The starting design was a nanobody (VHH) placed against a response regulatory domain-containing protein from Pedobacter, with its framework lying across a target helix and CDR3 reaching toward the neighbouring strand. All structures and binding changes described here were computed from predicted interfaces, not measured.

Target sequence: MGKKICLLEDDEGIREIIEMILTDEQYEVYGFSNIKDFMAFKDKGKQDLYLLDVRLPDGNGLLVCDDLKNDEATKKIPIMMMSAHAGLNEMKRNCKAEDFIAKPFDIFDLLKKVDYHLTNPH

Starting nanobody: EVQLVESGGGLVQPGGSLRLSCAASGFTFSSYPMSWVRQAPGKGLEWIGRISTDGSTKYNPSLKSLVTISRDNSKNTLYLQMNSLRAEDTATYYCARLLPLGGPKPSKNRIWGQGTTVTVSS

Structure prediction before any mutation:
């Protein structure tokens, strides 16, 4: 595929699993463990999908989502939010992300959602 | 050809112990961090832990008391020791070759094996 996915997830195990799964599907994955390093990434506007955790060591991933949706360079890029199952419905009502996935996640559900948003951009 | 081949799975009674092996070939084993993950039937992928090139380990906190990861660089082999096994530990277990997280380039050298199945049943 060659599509570029930016991943913001502080949990080393979850980050490693997601990178392994997506790289095996031939996606280019750019992983970050904190907001500071993510915000310093120069090619944010060149990504095809964002995969963001809500809870991060240096802030709230929902605010990162808001920032991306308000930036002309990134606002059209689909965002999937990842969260613990508790509070998922509240997040769906209050967030402009295109999709949500609960942790722990099903591999097939993750891949299906990623593929859907990469092939149905709007 | 880079290969990872897991072995040592099988049927074990609850409370039992099992050691899984991952034979590595086609690359300089001692130069790579390695990981174990598992997937129970119908469930998502679960990170077990990783071992660095210097032998230091990090584990999924929910599994930390039950598992030990080790490596023997002279035999190109990664090990997973599991104790006090329960029915919920029934899964296919995979070893994975890792790369350091962070940076602008996707990892094309993240690979995992075909898996070995552990069934915990009386």
């Amino acid at each position: 595929m060659g599509k570029k996915i930016c991943l913001l997830e502080d949990d080393e195990g979850i980050r490693e699993i997601i990178e392994m799964i997506l790289t095996d599907e031939q996606y280019e994955v750019y992983g970050f463990s904190n907001i500071k390093d993510f915000m310093a990434f120069k090619d944010k506007g060149k990504q095809d999908l964002y995969l963001l955790d809500v809870r991060l060591p240096d802030g709230n991933g929902l605010l990162v989502c808001d920032d991306l949706k308000n930036d002309e360079a990134t606002k059209k890029i689909p965002i999937m939010m990842m969260s613990a199952h508790a509070g998922l419905n509240e997040m769906k009502r209050n967030c402009k992300a295109e999709d949500f996935i609960a942790k722990p996640f099903d591999i097939f559900d993750l891949l299906k959602k990623v593929d859907y948003h990469l092939t149905n951009p709007h | 050809e880079v290969q990872l081949v897991e072995s040592g799975g099988g049927l074990v009674q609850p409370g039992g112990s099992l050691r899984l092996s991952c034979a590595a070939s086609g690359f300089t084993f001692s130069s790579y961090p390695m990981s174990w993950v598992r997937q129970a039937p119908g469930k998502g992928l679960e990170w077990i832990g990783r071992i660095s090139t210097d032998g230091s380990t990090k584990y999924n906190p929910s599994l930390k008391s039950l598992v030990t990861i080790s490596r023997d660089n002279s035999k190109n082999t990664l090990y997973l020791q599991m104790n006090s096994l329960r029915a919920e530990d029934t899964a296919t277990y995979y070893c994975a070759r890792l790369l350091p997280l962070g940076g602008p380039k996707p990892s094309k050298n993240r690979i995992w094996g075909q898996g070995t199945t552990v069934t915990v049943s009386s």

Residues are numbered sequentially along each chain, not by an antibody scheme. The nanobody's framework residues Val37, Leu45, Trp47 and Trp112 covered a nonpolar patch formed by target Gly13, Ile17, Met20, Ile21 and Ile107. In CDR2, Arg50 and Lys58 paired with glutamates at the start of the helix. In CDR3, Leu98 lay against target Glu16, Arg110 formed a salt bridge with Glu19, and Pro106 rested on the strand. Each mutant of the nanobody was compared with the parent sequence, meaning the best design up to that point.

## Mutant 1: Arg50→Ser/Leu101→Val

Arg50 formed salt bridges with target Glu12 and Glu16, whereas Leu101 had no consistent contact. The verdict on the pair was reduced predicted binding, and the parent sequence was kept. The mutant could not be placed reliably on the target. Losing a positive charge beside two carboxylates was a plausible cause, although the two mutations were not separated.

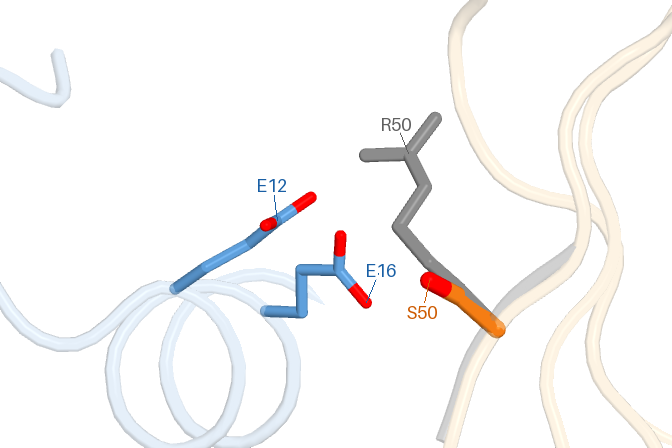
Arg50→Ser overlaid on the parent's pose, with the old side chain in gray, the new one in orange, and target Glu12 and Glu16 in blue. In every panel, a dashed line is a polar contact in that particular model; the discussion ignores those that don't recur across predictions.

## Mutant 2: Arg50→Asn

This mutation replaced only the arginine that bridged target Glu12 and Glu16. The variant showed poorer predicted binding and was dropped. Again no dependable pose emerged. Asparagine, like serine, is short and neutral, which suggested that this acidic site favored a long, positive side chain.

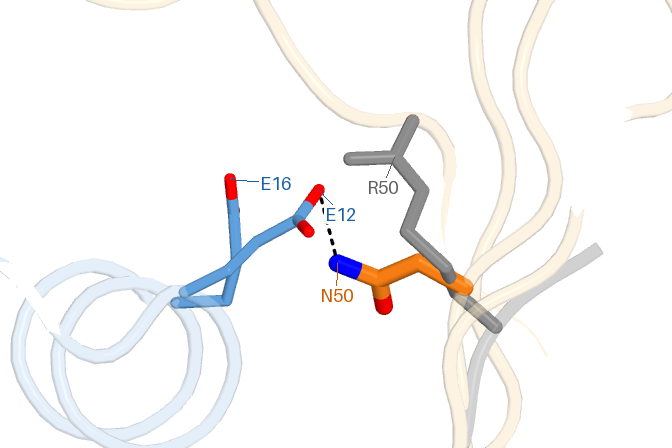
Arg50→Asn beside target Glu12 and Glu16.

## Mutant 3: Lys105→Trp

Lys105, in CDR3, only grazed target Val29 and Tyr30. The mutant behaved in the model as roughly equivalent to the parent sequence and was not adopted. Tryptophan found no stable partner. Elsewhere, Trp47 gained contact with target Glu12, and Pro104 replaced Pro106 against target Tyr30. Position 105 apparently contributed little in this pose.

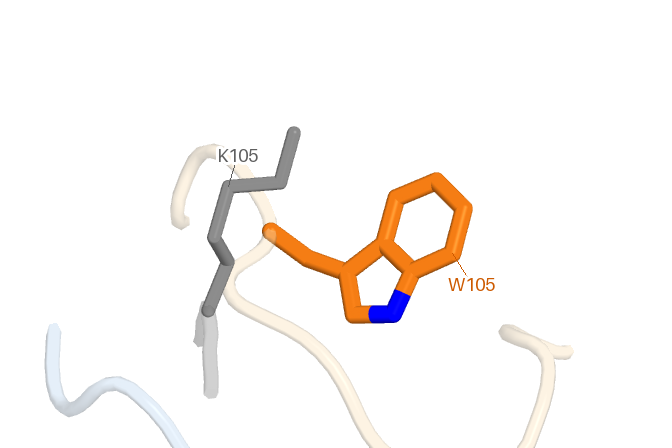
Lys105→Trp, with the parent overlaid on the new pose and no target residue near enough to draw.

## Mutant 4: Pro106→Ile/Ser107→Thr

Pro106 lay against target Glu28 and Tyr30, while Ser107 brushed Thr23. The computed verdict was greatly improved binding, and this mutant became the parent sequence.

The pose shifted. Ile106 kept the Glu28 contact, and Thr107 hydrogen-bonded to target Gln26 and the backbone of Thr23. Pro104 settled against target Glu28 and Tyr30, and Gly102 formed a backbone hydrogen bond with target Gly31, although Arg110 lost its salt bridge to Glu19. Replacing proline frees the backbone, and β-branched residues favor extended conformations, so the pair may have helped the loop align with the target strand. Neither mutation could be credited alone.

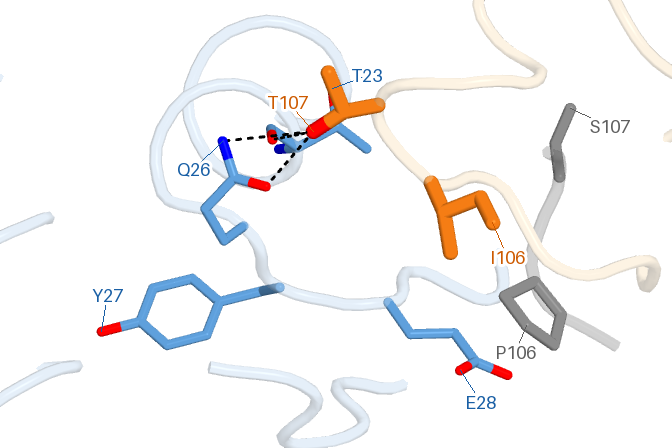
Pro106→Ile/Ser107→Thr near target Thr23, Gln26, Tyr27 and Glu28, with the parent overlaid on the new pose.

## Mutant 5: Gly103→Leu/Lys105→Trp

In the new parent sequence, Lys105 formed a salt bridge with target Glu19 and a backbone hydrogen bond with Val29, while Gly103 skimmed Val29 and Tyr30. The variant showed much poorer predicted binding and was discarded. It had no reliable pose. The previously tolerated tryptophan now removed a charge pair, a likely cost, though leucine may also have disturbed the loop.

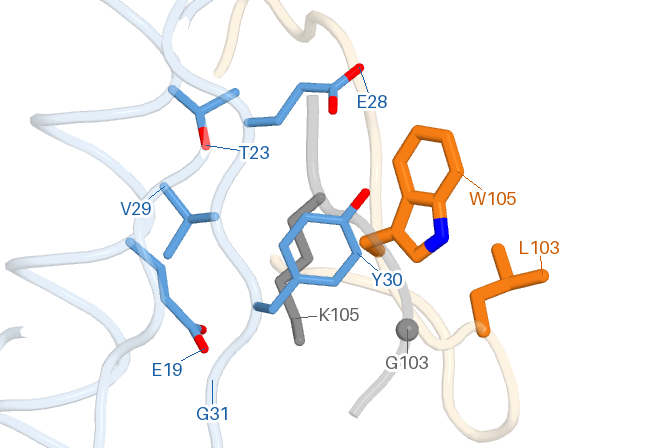
Gly103→Leu/Lys105→Trp with target Glu19, Thr23 and Glu28 through Gly31.

## Mutant 6: Tyr32→His

Tyr32, in CDR1, made no persistent contact with the target. The mutant behaved as a severely compromised binder in the model and was not kept. Histidine made no steady contact either, yet Leu101, Gly102 and Pro104 lost their respective contacts with target Arg15, Gly31 and Glu28. Arg50 gained a salt bridge to target Glu16, and Ala96 met Met20. Direct contacts did not explain the result; Tyr32 may have supported CDR3 from within the nanobody.

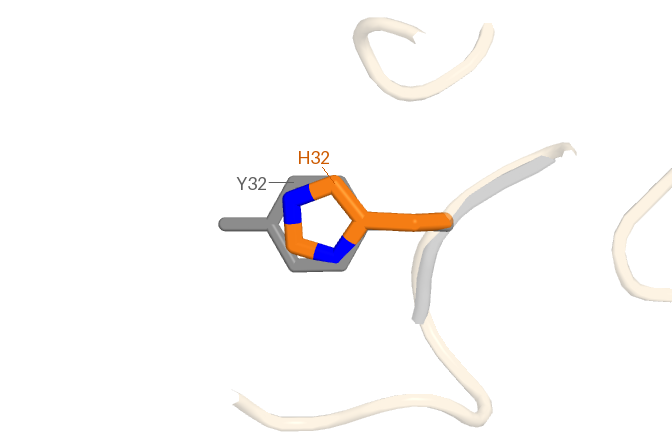
Tyr32→His, with the parent overlaid on the new pose and no target residue close enough to show.

## Mutant 7: Lys105→Arg

Lys105 engaged target Glu19 through its side chain and Val29 through its backbone. The verdict on arginine was sharply reduced predicted binding, so lysine stayed. The salt bridge survived, but the pose shifted, with Arg105 near the like charge of target Arg15. Its backbone bonded to target Gly31 instead of Val29, and Gly102 lost its own bond to Gly31. Repulsion and altered strand pairing probably outweighed the conserved charge.

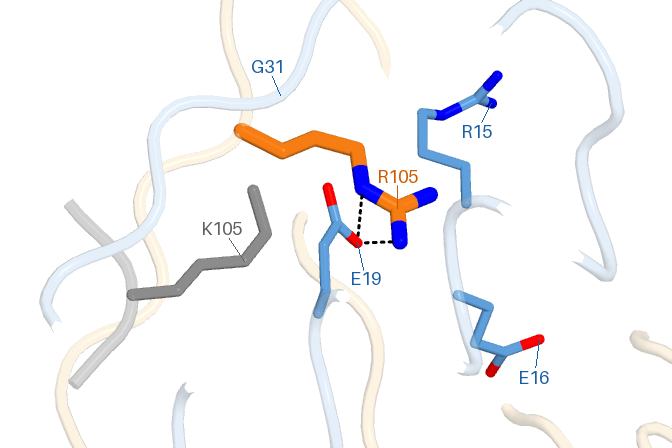
Lys105→Arg among target Arg15, Glu16, Glu19 and Gly31, with the parent overlaid on the new pose.

## Mutant 8: Gly103→Ile/Lys105→Ser

Gly103 lightly touched the target strand, and Lys105 bonded to target Glu19 and Val29. The variant showed far poorer modelled binding and was set aside. Neither new residue held a steady contact, and Thr107 lost both hydrogen bonds. New contacts from Arg50 to target Glu16 and Ala96 to Met20 did not compensate. Removing lysine may have loosened the loop, but isoleucine's share was unknown.

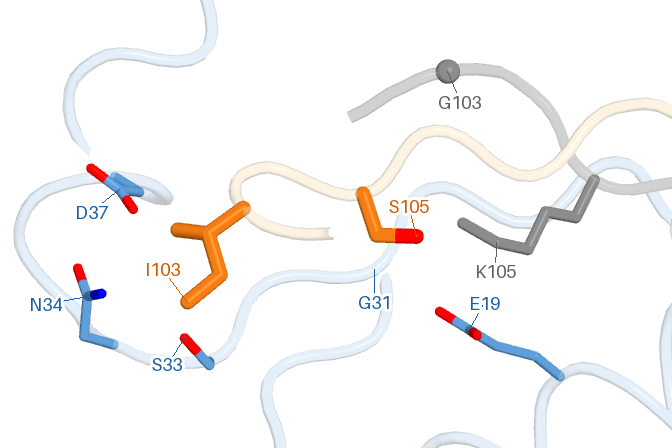
Gly103→Ile/Lys105→Ser with target Glu19, Gly31, Ser33, Asn34 and Asp37, the parent overlaid on the new pose.

## Mutant 9: Ala96→Asn/Gly102→Leu

Ala96 made glancing contact with target Glu16 and Met20, and Gly102 paired with the backbone of Gly31. This mutant was predicted to behave as a much weaker binder and was rejected. No convincing pose was found. Leucine may have hindered the close backbone approach, or polar asparagine may have fitted poorly beside Met20.

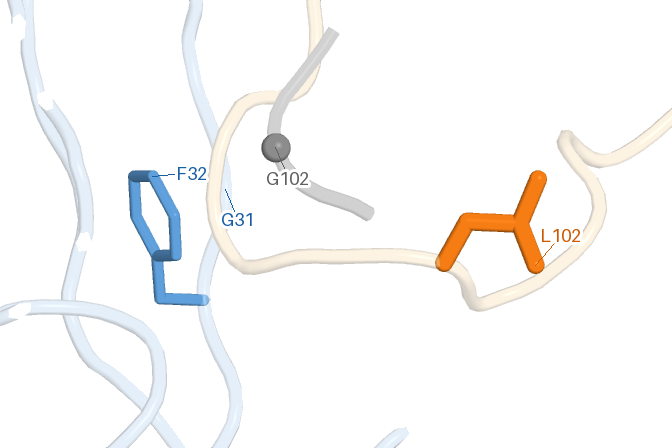
Gly102→Leu overlaid on the parent's pose, beside target Gly31 and Phe32.

## Mutant 10: Arg50→Lys/Arg110→Val

Arg50 formed a salt bridge with target Glu12, and Arg110 rested on Met20 and Thr23. The computed verdict was greatly reduced binding, and both arginines were retained. Lysine and valine preserved those contacts, and Ala96 gained one with target Met20, but Gly102 lost its bond to target Gly31. That loss may have mattered, since the contacts at the mutated positions offered no explanation.

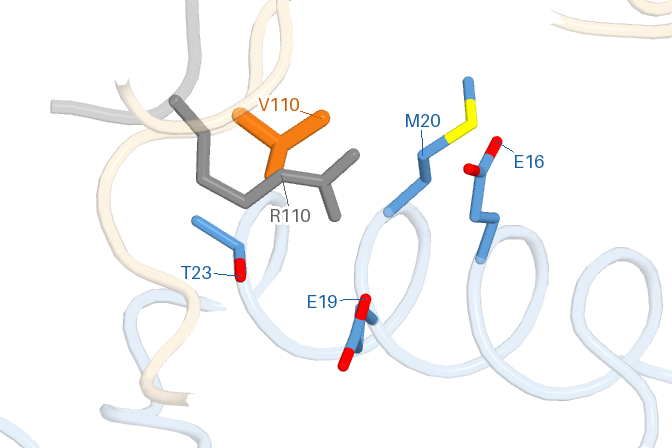
Arg110→Val with target Glu16, Glu19, Met20 and Thr23.

## Mutant 11: Leu101→Gln/Lys105→Val

Leu101 lay against target Arg15, while Lys105 linked target Glu19 and Val29. The variant showed much poorer predicted binding and was not carried forward. Its placement was uncertain. Valine cannot form the salt bridge, and glutamine may have packed less well than leucine, so either could have contributed.

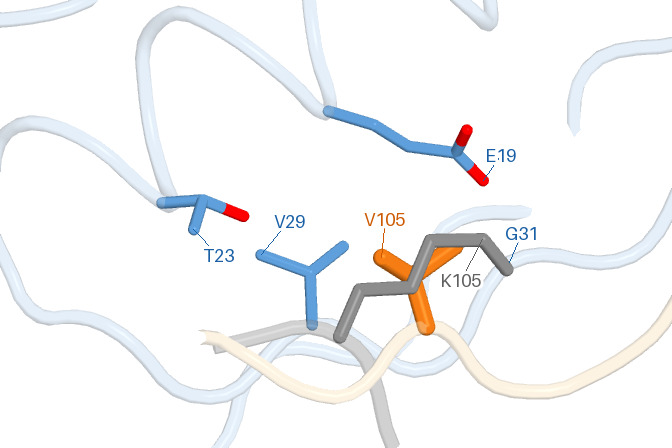
Lys105→Val with target Glu19, Thr23, Val29 and Gly31.

## Mutant 12: Gly102→Tyr

Gly102 shared a backbone hydrogen bond with target Gly31. The mutant behaved as a heavily compromised binder in the model, and glycine was kept. As with the mutant carrying leucine here, no trustworthy pose resulted. This position probably lacked room for a bulky side chain or required glycine's backbone flexibility.

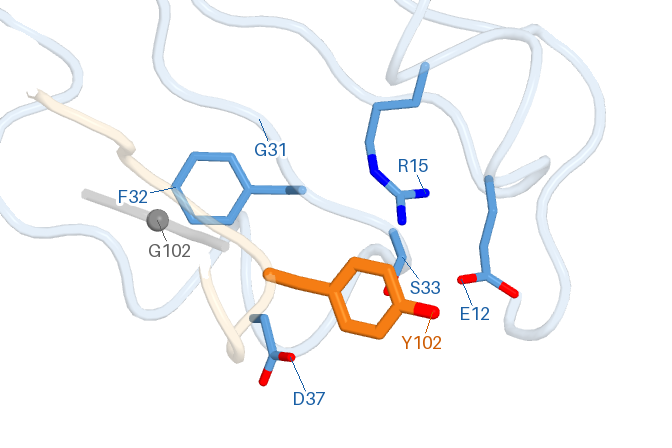
Gly102→Tyr overlaid on the parent's pose, among target Glu12, Arg15, Gly31, Phe32, Ser33 and Asp37.

## Mutant 13: Lys105→Tyr

Lys105 paired with target Glu19 and the backbone of Val29. The verdict on tyrosine was strongly reduced predicted binding, leaving the parent sequence unchanged. The complex could not be modelled with confidence. Together with the arginine result, this suggested that the site, in this pose, needed both lysine's charge and its slender shape.

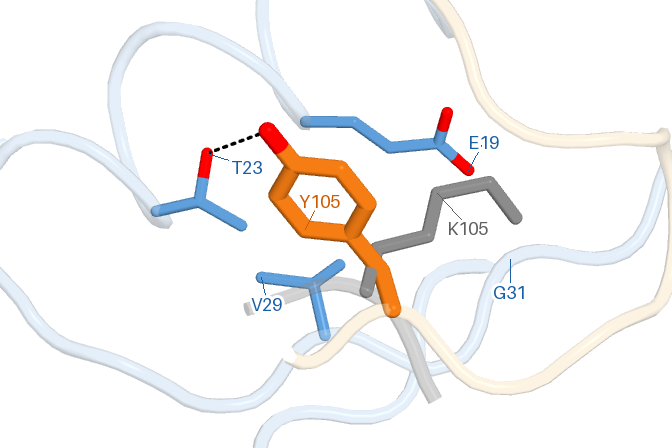
Lys105→Tyr with target Glu19, Thr23, Val29 and Gly31.

## Mutant 14: Gly103→Thr

Gly103 made only marginal contact with target Val29 and Tyr30. The variant showed better predicted binding and became the parent sequence. Threonine touched the same residues just as lightly, but Lys105 gained packing against target Val29. Threonine's preference for extended backbones may have steadied the loop. The mutants with leucine or isoleucine here had also lost Lys105, so they did not establish a need for glycine.

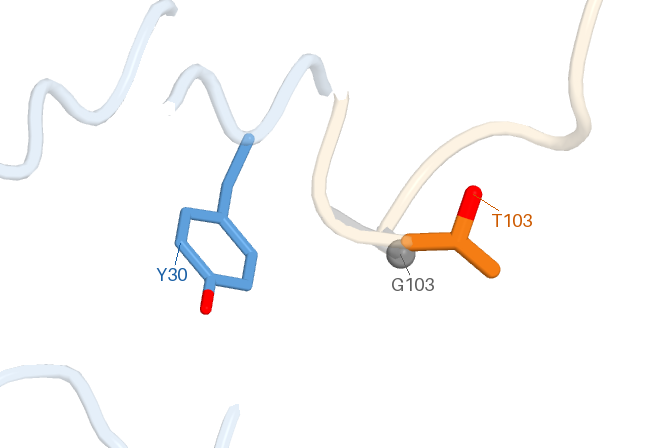
Gly103→Thr beside target Tyr30.

## Mutant 15: Lys105→Arg/Thr107→Ser

Lys105 contacted target Glu19 and Val29, and Thr107 hydrogen-bonded to Thr23 and Gln26. The mutant was predicted to behave as a far weaker binder and was not adopted. Arginine kept the salt bridge and backbone bond but leaned on Thr23 instead of Val29, while serine kept only the Gln26 bond. Leu45 and Ala96 gained nonpolar contacts. A poorer CDR3 fit was plausible, and arginine alone had already been unfavorable, but serine's effect was not isolated.

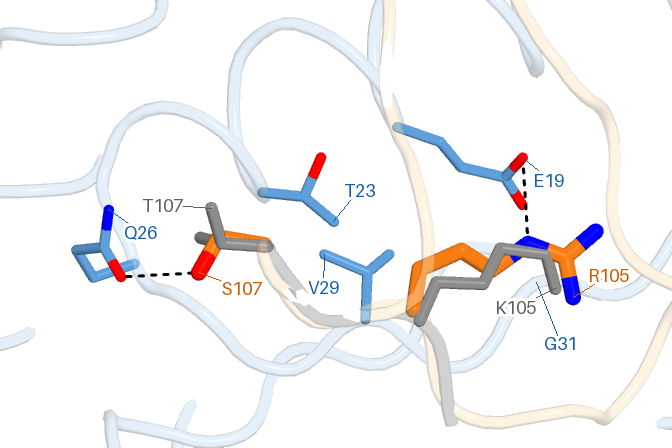
Lys105→Arg/Thr107→Ser with target Glu19, Thr23, Gln26, Val29 and Gly31.

## The resulting design

The best design was mutant 14, carrying Gly103→Thr/Pro106→Ile/Ser107→Thr relative to the start. Its predicted binding was far better than the starting design's, and its interface was modelled with moderate confidence.

Final nanobody: EVQLVESGGGLVQPGGSLRLSCAASGFTFSSYPMSWVRQAPGKGLEWIGRISTDGSTKYNPSLKSLVTISRDNSKNTLYLQMNSLRAEDTATYYCARLLPLGTPKITKNRIWGQGTTVTVSS

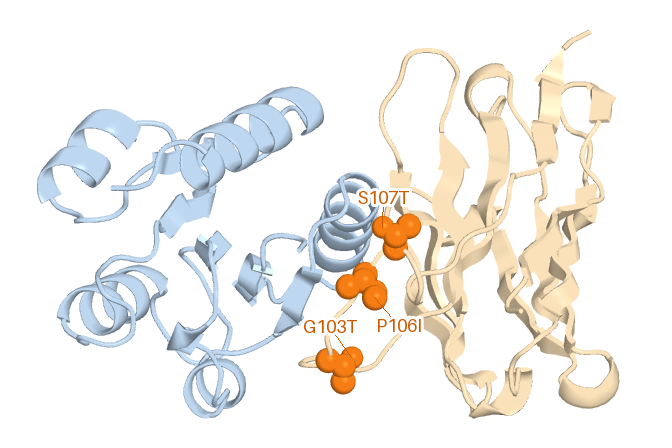
The final complex, with the target in pale blue, the nanobody in pale orange and the mutated side chains as orange spheres.

Along the target helix, the predictions favored a binder that retained nonpolar cover over Ile17 and Met20, supplied by Val37, Leu45, Trp47 and Trp112, although these were never varied. Positive Arg50 and Lys58 faced target Glu12, while Ser35 and Trp47 hydrogen-bonded to Glu16.

Along the target strand, they favored a CDR3 paired backbone to backbone, with Gly102 opposite target Gly31 and Lys105 opposite Val29, the lysine also reaching Glu19. Around these anchors they favored threonine at 103, nonpolar Pro104 and Ile106 against target Glu28, and Thr107 bonding to Thr23 and Gln26. They disfavored bulk at binder position 102, short neutral residues at 50, histidine at 32, the Arg50→Lys/Arg110→Val pair, and every tested replacement of Lys105 once it had engaged Glu19, even arginine.